# Shaping an antibody Fv against a YheE family protein

The target was a YheE family protein from Bacillales.

Target sequence: MFENFEIKPLFEDQVHERHQFELNFQGDTYQGVFHDGEINWFHPQPHKELEEEELQAVETEVHKLMGNHLEQ

Starting Fv: VH: QVQLVQSGAEVKKPGASVKVSCKASGYTFTKAWMHWVRQAPGQGLEWMGYITHDGRLTNYHQNFKDRVTMTRDTSISTAYMELSRLRSDDTAVYYCARLGYPDEDTNGKNPWGQGTTVTVSS VL: DIVMSQSPSSLSASVGDRVTITCKSSQSLRRGDNSTIFLAWYQQKPGKSPKLLIHWASYRASGVPDRFSGSGSGTDFTLTISSLQPEDFATYYCQQSYDSPTFGQGTKLEIK

The two are predicted to dock like this:
Amino acid sequence: MFENFEIKPLFEDQVHERHQFELNFQGDTYQGVFHDGEINWFHPQPHKELEEEELQAVETEVHKLMGNHLEQ
Amino acid sequence: QVQLVQSGAEVKKPGASVKVSCKASGYTFTKAWMHWVRQAPGQGLEWMGYITHDGRLTNYHQNFKDRVTMTRDTSISTAYMELSRLRSDDTAVYYCARLGYPDEDTNGKNPWGQGTTVTVSS
Amino acid sequence: DIVMSQSPSSLSASVGDRVTITCKSSQSLRRGDNSTIFLAWYQQKPGKSPKLLIHWASYRASGVPDRFSGSGSGTDFTLTISSLQPEDFATYYCQQSYDSPTFGQGTKLEIK
Repeated sequence: MFENFEIKPLFEDQVHERHQFELNFQGDTYQGVFHDGEINWFHPQPHKELEEEELQAVETEVHKLMGNHLEQ
Repeated sequence: QVQLVQSGAEVKKPGASVKVSCKASGYTFTKAWMHWVRQAPGQGLEWMGYITHDGRLTNYHQNFKDRVTMTRDTSISTAYMELSRLRSDDTAVYYCARLGYPDEDTNGKNPWGQGTTVTVSS
Repeated sequence: DIVMSQSPSSLSASVGDRVTITCKSSQSLRRGDNSTIFLAWYQQKPGKSPKLLIHWASYRASGVPDRFSGSGSGTDFTLTISSLQPEDFATYYCQQSYDSPTFGQGTKLEIK
């Protein structure tokens, strides 16, 4: 179950299309950067912790939540 | 301008514990995670772990996992790192830092604290 | 842990020189062919805390002079100072954040 999805823009080099995000899944916290449809995870890497089905579910949810955010 | 201000130098004996504080000064202690990094005299940088912004989760490097505890008190914008069962090779400068990726709260500067010298000697 | 190997360990150069420091990681710092590369460069002057210079391999942090640039992909990375200034005397570290953060051993730059 997903909790606490949070997004913030990155200001380092005026990269408006890059968004840092964070979510909780199964008691663990995962962070990443969303850019041009790409999910780039920070440590800890979900693929090292999650089964393929879980990873797909998490990434599908990230795409959904980011899609909703970016349409605003 | 966000600054990370750490507690003062400590001198400890082997077997003791030390607790270093890191206070965000001059702005909001918000959604960035807090990392801790140490540097022994004349040596490079060694990552110790992080604590999430809400304090719910910690991630410690295996070398410290059984001796380190990281906490935070959001009401006073302060993070803490406690290292127990100190040894002489724990003598180092200990830093808090916003590490590794750009951070909106710091306008992308990702500051480090000024460092806290911990000396462990008999 | 991902091992970060820096070269050289130290060097001396004159004001105005072009200086290159390299860093090699034991595995890729990006996911597949993704554009984001989890490699940062830091400058540390004696008695001071490290200062972020470059993140994502090639993006200068706010306030960092244009003479500093980063490049690289997958596993091989370079920090370049195009025209060395007296204030650039420092030790430089690469650092990865693709996995548990690790640092290179540092490169000490001395100005002649």

All structures and effects described here were computed, and none was measured in an experiment.

## Light CDR3 and the heavy loops

We began with light Ser100→Leu, numbering each chain sequentially. The serine had hydrogen-bonded to target His43. Predicted binding was essentially unchanged, so the starting design remained the current lead. Leucine rested against the same histidine, perhaps trading a polar contact for packing of similar value.

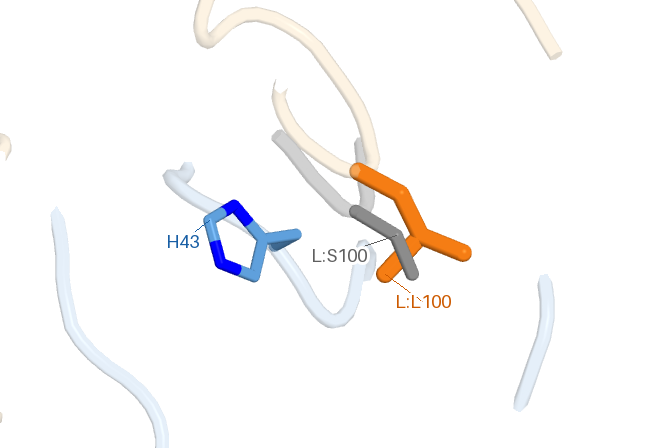
Light Ser100→Leu beside target His43, with the old side chain gray, the new one orange and target residues blue. Dashes in these pictures mark polar contacts in a single prediction; the text follows the consensus of the predictions, so the two can differ.

Next came heavy Asp103→Gln/light Tyr98→Asn. The aspartate had formed a salt bridge with target Lys8, while the tyrosine lay against target Gln45 and hydrogen-bonded to it through its backbone. Computed binding went down. No reliable pose emerged, and this variant alone could not tell us which replacement was responsible.

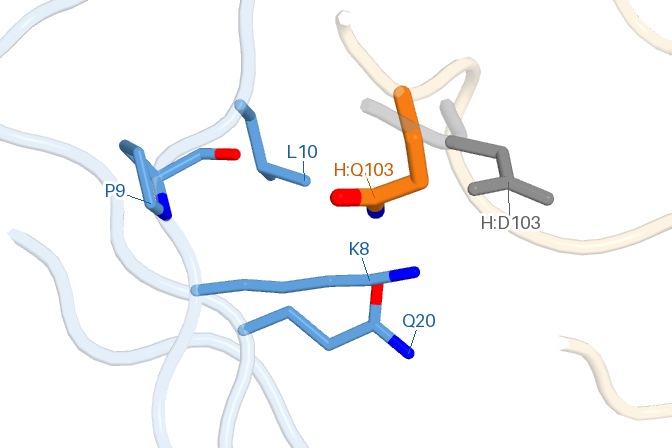
Heavy Asp103→Gln, laid onto the earlier design's pose, with target Lys8, Leu10 and Gln20.

Heavy Trp33→Tyr shrank a CDR1 ring that hydrogen-bonded to target Glu22 and covered target Thr29 and Gln31. By the model, this variant was about as likely to bind, and it was not kept. Tyrosine both touched and hydrogen-bonded to target Gln31, which may have compensated for its shorter reach.

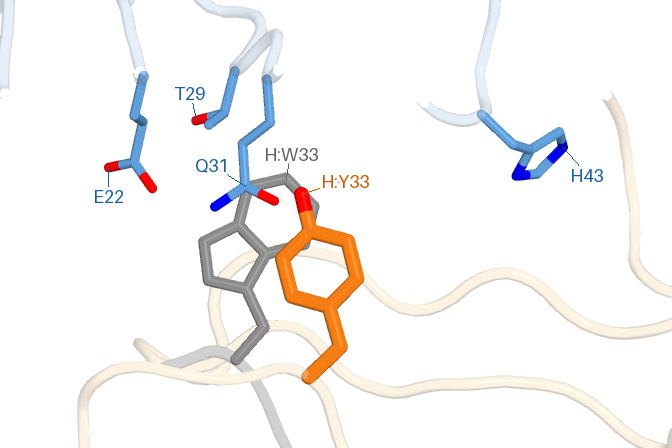
Heavy Trp33→Tyr among target Glu22, Thr29, Gln31 and His43.

## Around target Asn40, Glu12 and Thr29

Light Thr36→Ile/His55→Tyr changed a CDR1 residue resting on target Asn40 and a framework residue that touched and hydrogen-bonded to target Glu12. Predicted binding held level, and the current lead stayed. The pose was uncertain, leaving open whether both replacements were neutral or their effects cancelled.

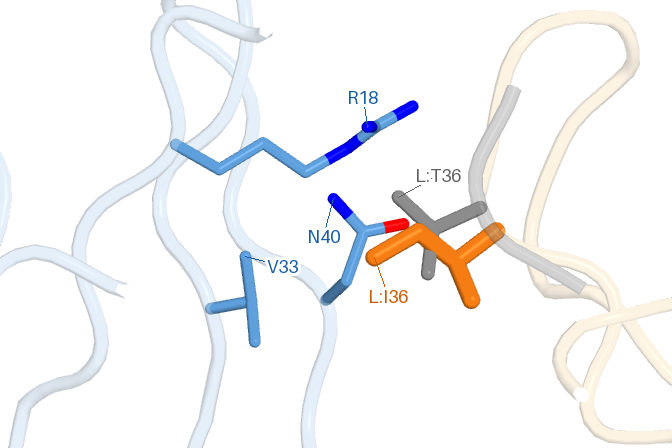
Light Thr36→Ile with target Arg18, Val33 and Asn40.

In CDR2, heavy Thr52→Ile replaced a side chain that only grazed target Thr29. Computed binding hardly moved, so threonine was retained. Isoleucine made fuller contact with that residue, but a hydrogen bond from heavy Tyr101 to target Gln31 disappeared, possibly offsetting the gain.

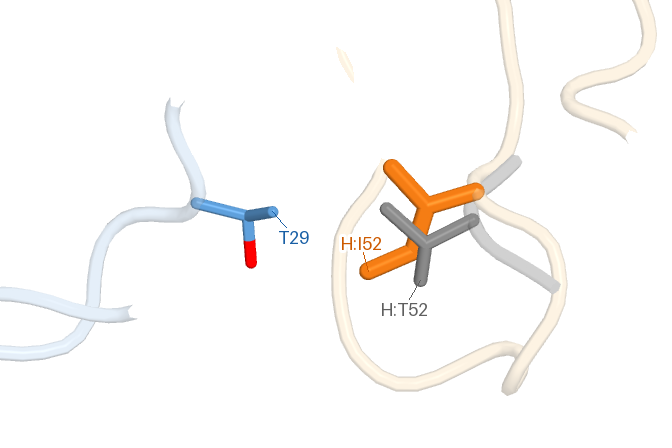
Heavy Thr52→Ile next to target Thr29.

## Light CDR1 and CDR2

What about exchanging one positive side chain for another, as in light Arg31→Lys? Arginine had made a salt bridge with target Glu59 and a hydrogen bond to the backbone of target Ile39. The replacement was predicted to impair binding. There was no dependable structure to inspect, but charge alone seemed insufficient here. Lysine's slender chain may have been a poor substitute for a broad, flat group that could hydrogen-bond.

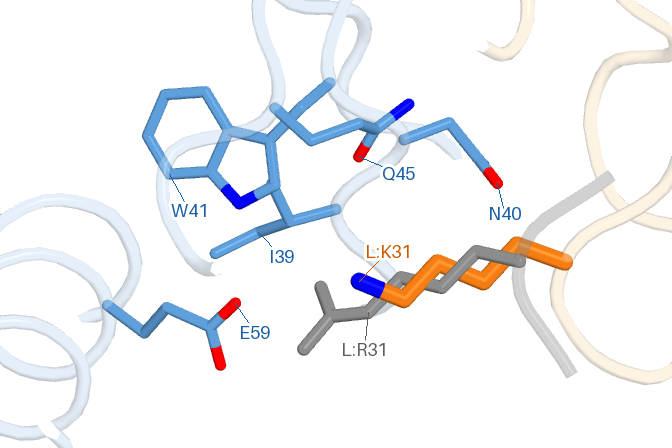
Light Arg31→Lys near target Ile39, Trp41 and Glu59.

Light Thr36→Ile then appeared by itself, again changing the residue against target Asn40. Predicted binding was stronger, and this variant became the current lead. Isoleucine kept that contact and reached target Val33, although heavy Asp103 lost its salt bridge to target Lys8. A larger side chain probably filled this spot more fully. Looking back, light His55→Tyr had apparently cancelled the benefit in the earlier pair.

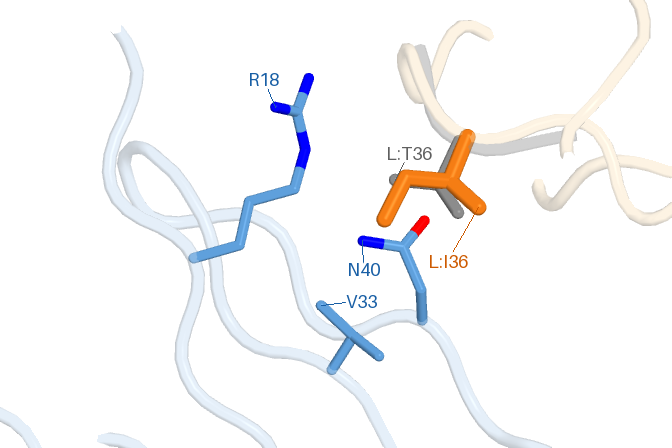
Light Thr36→Ile facing target Arg18, Val33 and Asn40.

On that background came light Arg31→Tyr/Tyr59→Glu. The arginine had engaged target Glu59 and the target Ile39 backbone, and the CDR2 tyrosine had hydrogen-bonded to target Arg18. Computed binding went up, and both replacements were carried forward.

Light Tyr31 now lay against target Trp41 and hydrogen-bonded to target Glu59. Light Glu59, meanwhile, formed a salt bridge with target Arg18 and a hydrogen bond with target His16. Aromatic packing and charge pairing plausibly outweighed the loss of hydrogen bonding between light Ser35 and target Glu38, though we could not divide the credit.

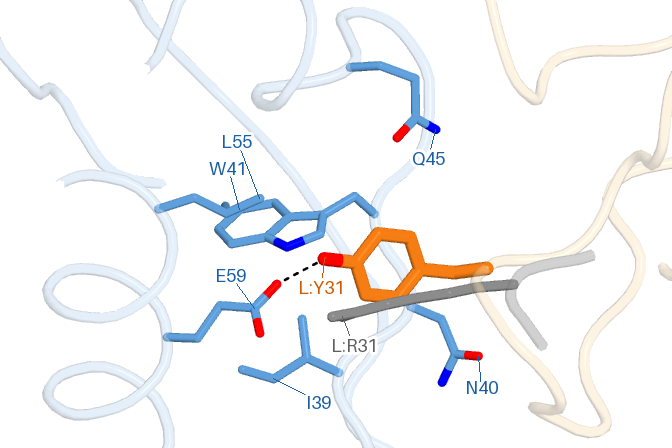
Light Arg31→Tyr with target Ile39, Trp41, Leu55 and Glu59.

Light Phe38→Ile put a branched side chain in place of a ring spanning target Asn40, Trp41 and Phe42. Predicted binding was weaker. Of those partners, isoleucine reached only Phe42, and nearby light Ile36 lost touch with target Val33. Being hydrophobic was apparently not enough, since this surface seemed to need the breadth of the ring.

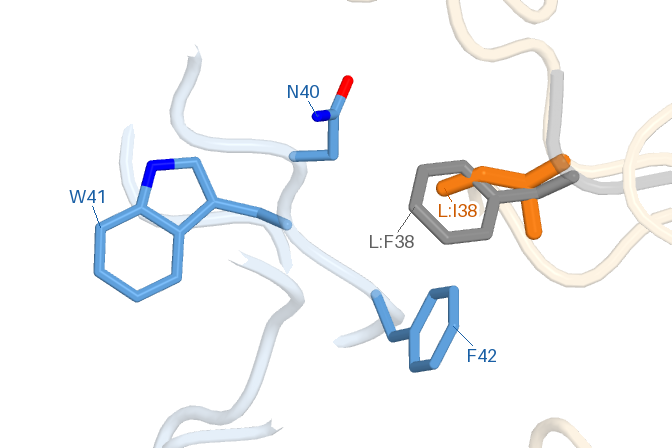
Light Phe38→Ile beside target Asn40, Trp41 and Phe42.

## The heavy chain near target Glu6 and Lys8

Heavy Lys31→Asp reversed the charge of a CDR1 residue that had formed a salt bridge with target Glu6. The model found binding about equally likely, and the current lead stood. Aspartate merely brushed target Lys8. The original bridge may have contributed little, as often happens when water competes for both charges.

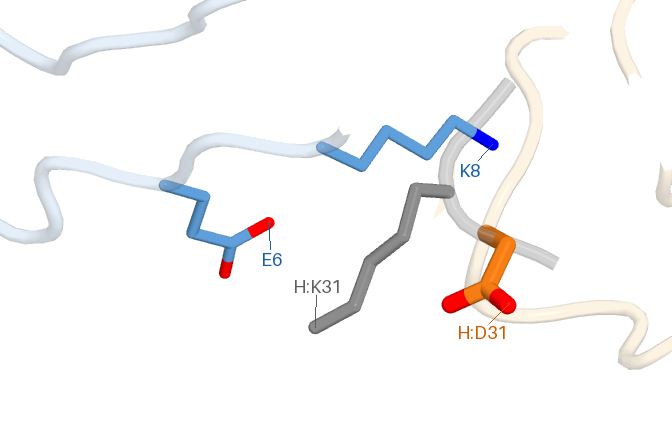
Heavy Lys31→Asp with target Glu6 and Lys8.

Heavy Asp103→Gln returned alone. In the current lead, this CDR3 aspartate lay against target Lys8 and was again salt-bridged to it. Predicted binding was unchanged, so aspartate stayed. Glutamine hydrogen-bonded to target Gln20 instead, perhaps an even exchange. That pointed to light Tyr98→Asn as the costly half of the earlier pair, although the background had since changed.

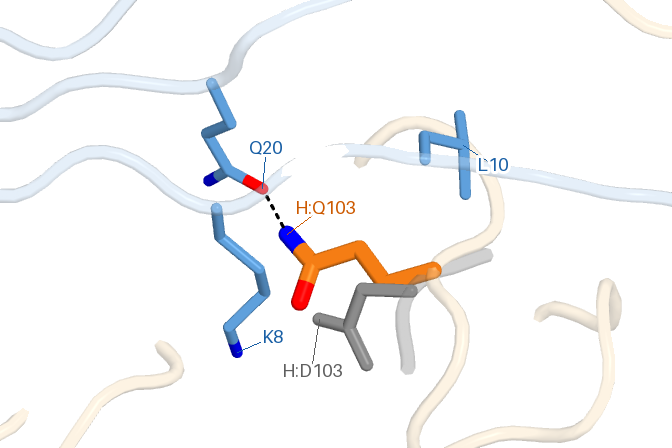
Heavy Asp103→Gln near target Lys8, Leu10 and Gln20.

## The target surface from Glu38 to Phe42

The next variant combined heavy Tyr101→Phe/light Asn34→Asp. The tyrosine had leaned on target Phe42. The asparagine had nestled against target Glu38 and Asn40, hydrogen-bonding to the latter and to the target Ile39 backbone. Computed binding fell sharply, and the model could not place the antibody with confidence. Neither replacement was isolated, but chemistry suggested a suspect: aspartate lacks asparagine's side-chain hydrogen-bond donor and would have brought negative charge close to target Glu38.

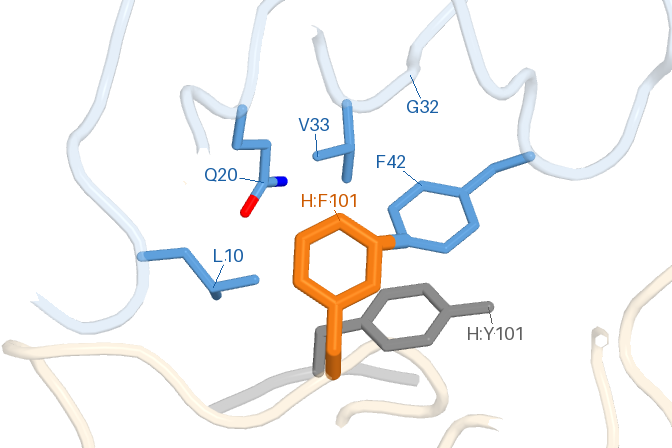
Heavy Tyr101→Phe among target Leu10, Gln20, Val33 and Phe42.

Light Phe38→Val revisited the ring lying across target Asn40, Trp41 and Phe42. This variant was far less likely to bind, by the model. It gave no trustworthy pose, but the order of the results was informative. Phenylalanine, isoleucine and valine fared progressively worse as they got smaller, consistent with a need to cover this patch.

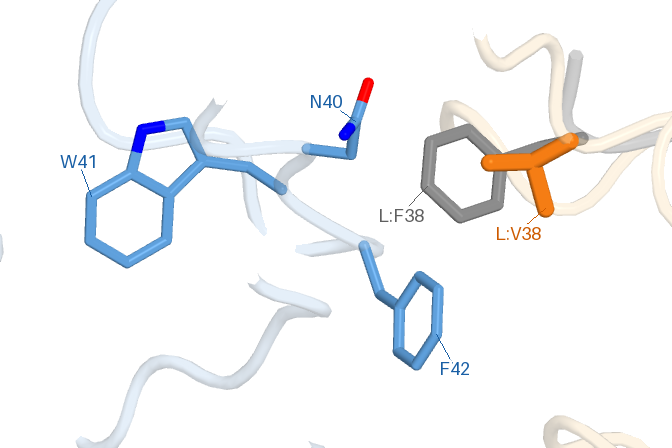
Light Phe38→Val with target Asn40, Trp41 and Phe42.

With light Ile36→His, a polar ring replaced a side chain that by now touched target Val33, His35 and Asn40. Computed binding stayed about level, and isoleucine was kept. Histidine held on to Asn40 alone, while heavy Glu104 gained hydrogen bonds to the target backbone at Leu10 and Glu12. Those may have compensated, or bulk may have mattered more here than hydrophobicity.

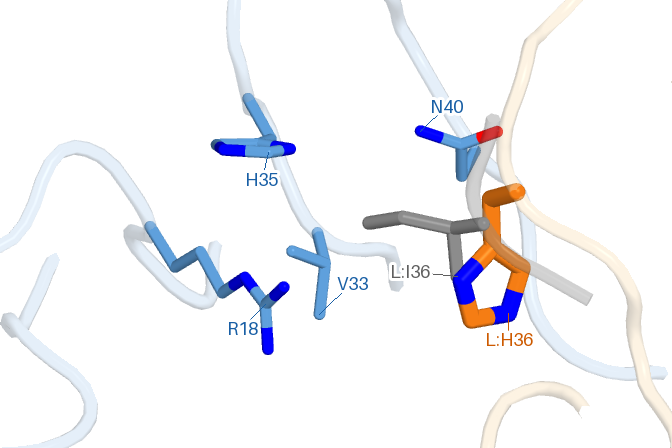
Light Ile36→His beside target Arg18, Val33, His35 and Asn40.

## The light chain at target Lys48 and Arg18

Light Asp99→Met exchanged a CDR3 acid for a flexible, uncharged side chain. The aspartate had sat against target Lys48 in a salt bridge. Predicted binding was greatly reduced. The geometry was too uncertain to read, but loss of the charge pair was the simplest explanation. Unlike the heavy-chain bridges to target Glu6 and Lys8, this one appeared important.

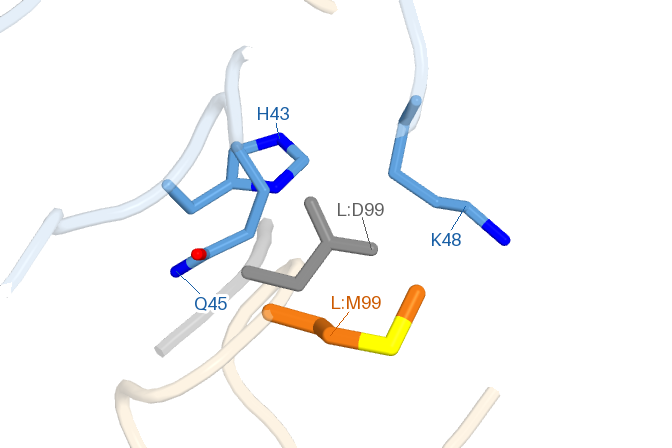
Light Asp99→Met near target His43, Gln45 and Lys48.

Light Glu59→Arg reversed the charge of the residue that paired with target Arg18 and hydrogen-bonded to target His16. This was predicted to impair binding severely. Both interactions vanished, and the new arginine sat close to target Arg18, where repulsion was the likely cost. The result supported an acid here, without showing how much glutamate had added over tyrosine.

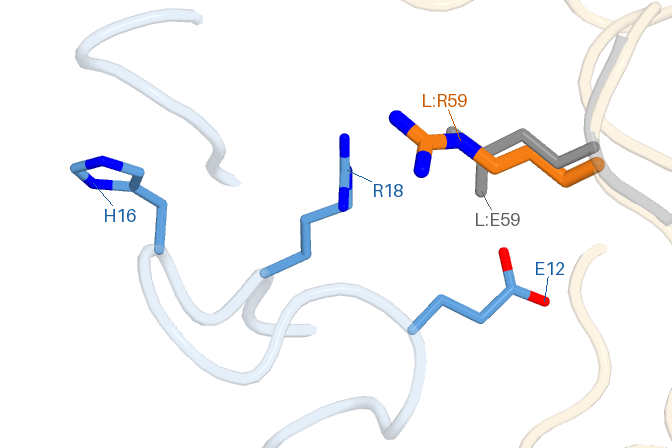
Light Glu59→Arg with target Glu12, His16 and Arg18.

## Heavy CDR3

Heavy Tyr101→Ile swapped an aromatic side chain resting on target Phe42 for a branched aliphatic one. Predicted binding was improved, making this variant the current lead. Isoleucine touched target Leu10 as well as Phe42, and heavy Glu104 gained hydrogen bonds to the target backbone at Leu10 and Glu12. Those bonds had also appeared in variants that brought no gain, so a closer hydrophobic fit seemed the likelier reason. The tyrosine hydroxyl looked dispensable too, adding to the suspicion around light Asn34→Asp.

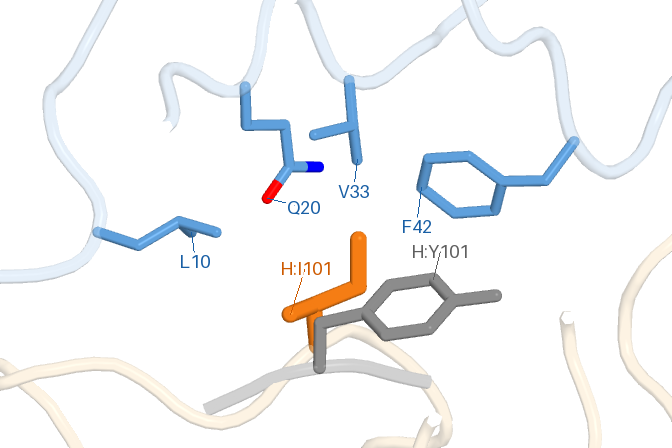
Heavy Tyr101→Ile among target Leu10, Gln20, Val33 and Phe42.

## The whole interface

That variant was the best overall, carrying heavy Tyr101→Ile and light Arg31→Tyr/Thr36→Ile/Tyr59→Glu. Its predicted binding was far stronger than that of the starting design, and its interface was modelled with moderate confidence.

Final Fv: VH: QVQLVQSGAEVKKPGASVKVSCKASGYTFTKAWMHWVRQAPGQGLEWMGYITHDGRLTNYHQNFKDRVTMTRDTSISTAYMELSRLRSDDTAVYYCARLGIPDEDTNGKNPWGQGTTVTVSS VL: DIVMSQSPSSLSASVGDRVTITCKSSQSLRYGDNSIIFLAWYQQKPGKSPKLLIHWASERASGVPDRFSGSGSGTDFTLTISSLQPEDFATYYCQQSYDSPTFGQGTKLEIK

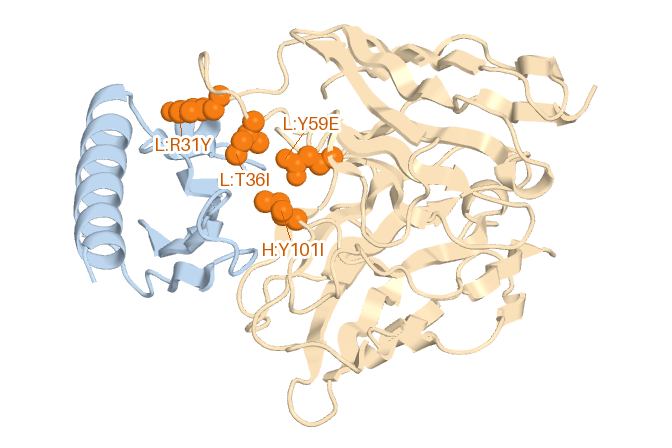
The final complex, with the target pale blue, the binder pale orange and side chains that differ from the start as orange spheres.

So what did this target want? The predictions favored a broad ring at light 38 across target Asn40, Trp41 and Phe42, and a branched hydrophobic residue at heavy 101 against target Leu10 and Phe42. They also favored acids at light 99 and light 59, facing target Lys48 and Arg18 respectively. Light 36 did better with more bulk than threonine, whether isoleucine or histidine. With less certainty, because the evidence came from paired replacements, they supported tyrosines at light 31 and 98 and a hydrogen-bonding asparagine at light 34.

Heavy 31, 33, 52 and 103 and light 100 tolerated the replacements tried. The changes to avoid, by the model, were shrinking light Phe38, removing the acid at light 99, placing a positive charge at light 59, using lysine at light 31 and, probably, putting an acid at light 34.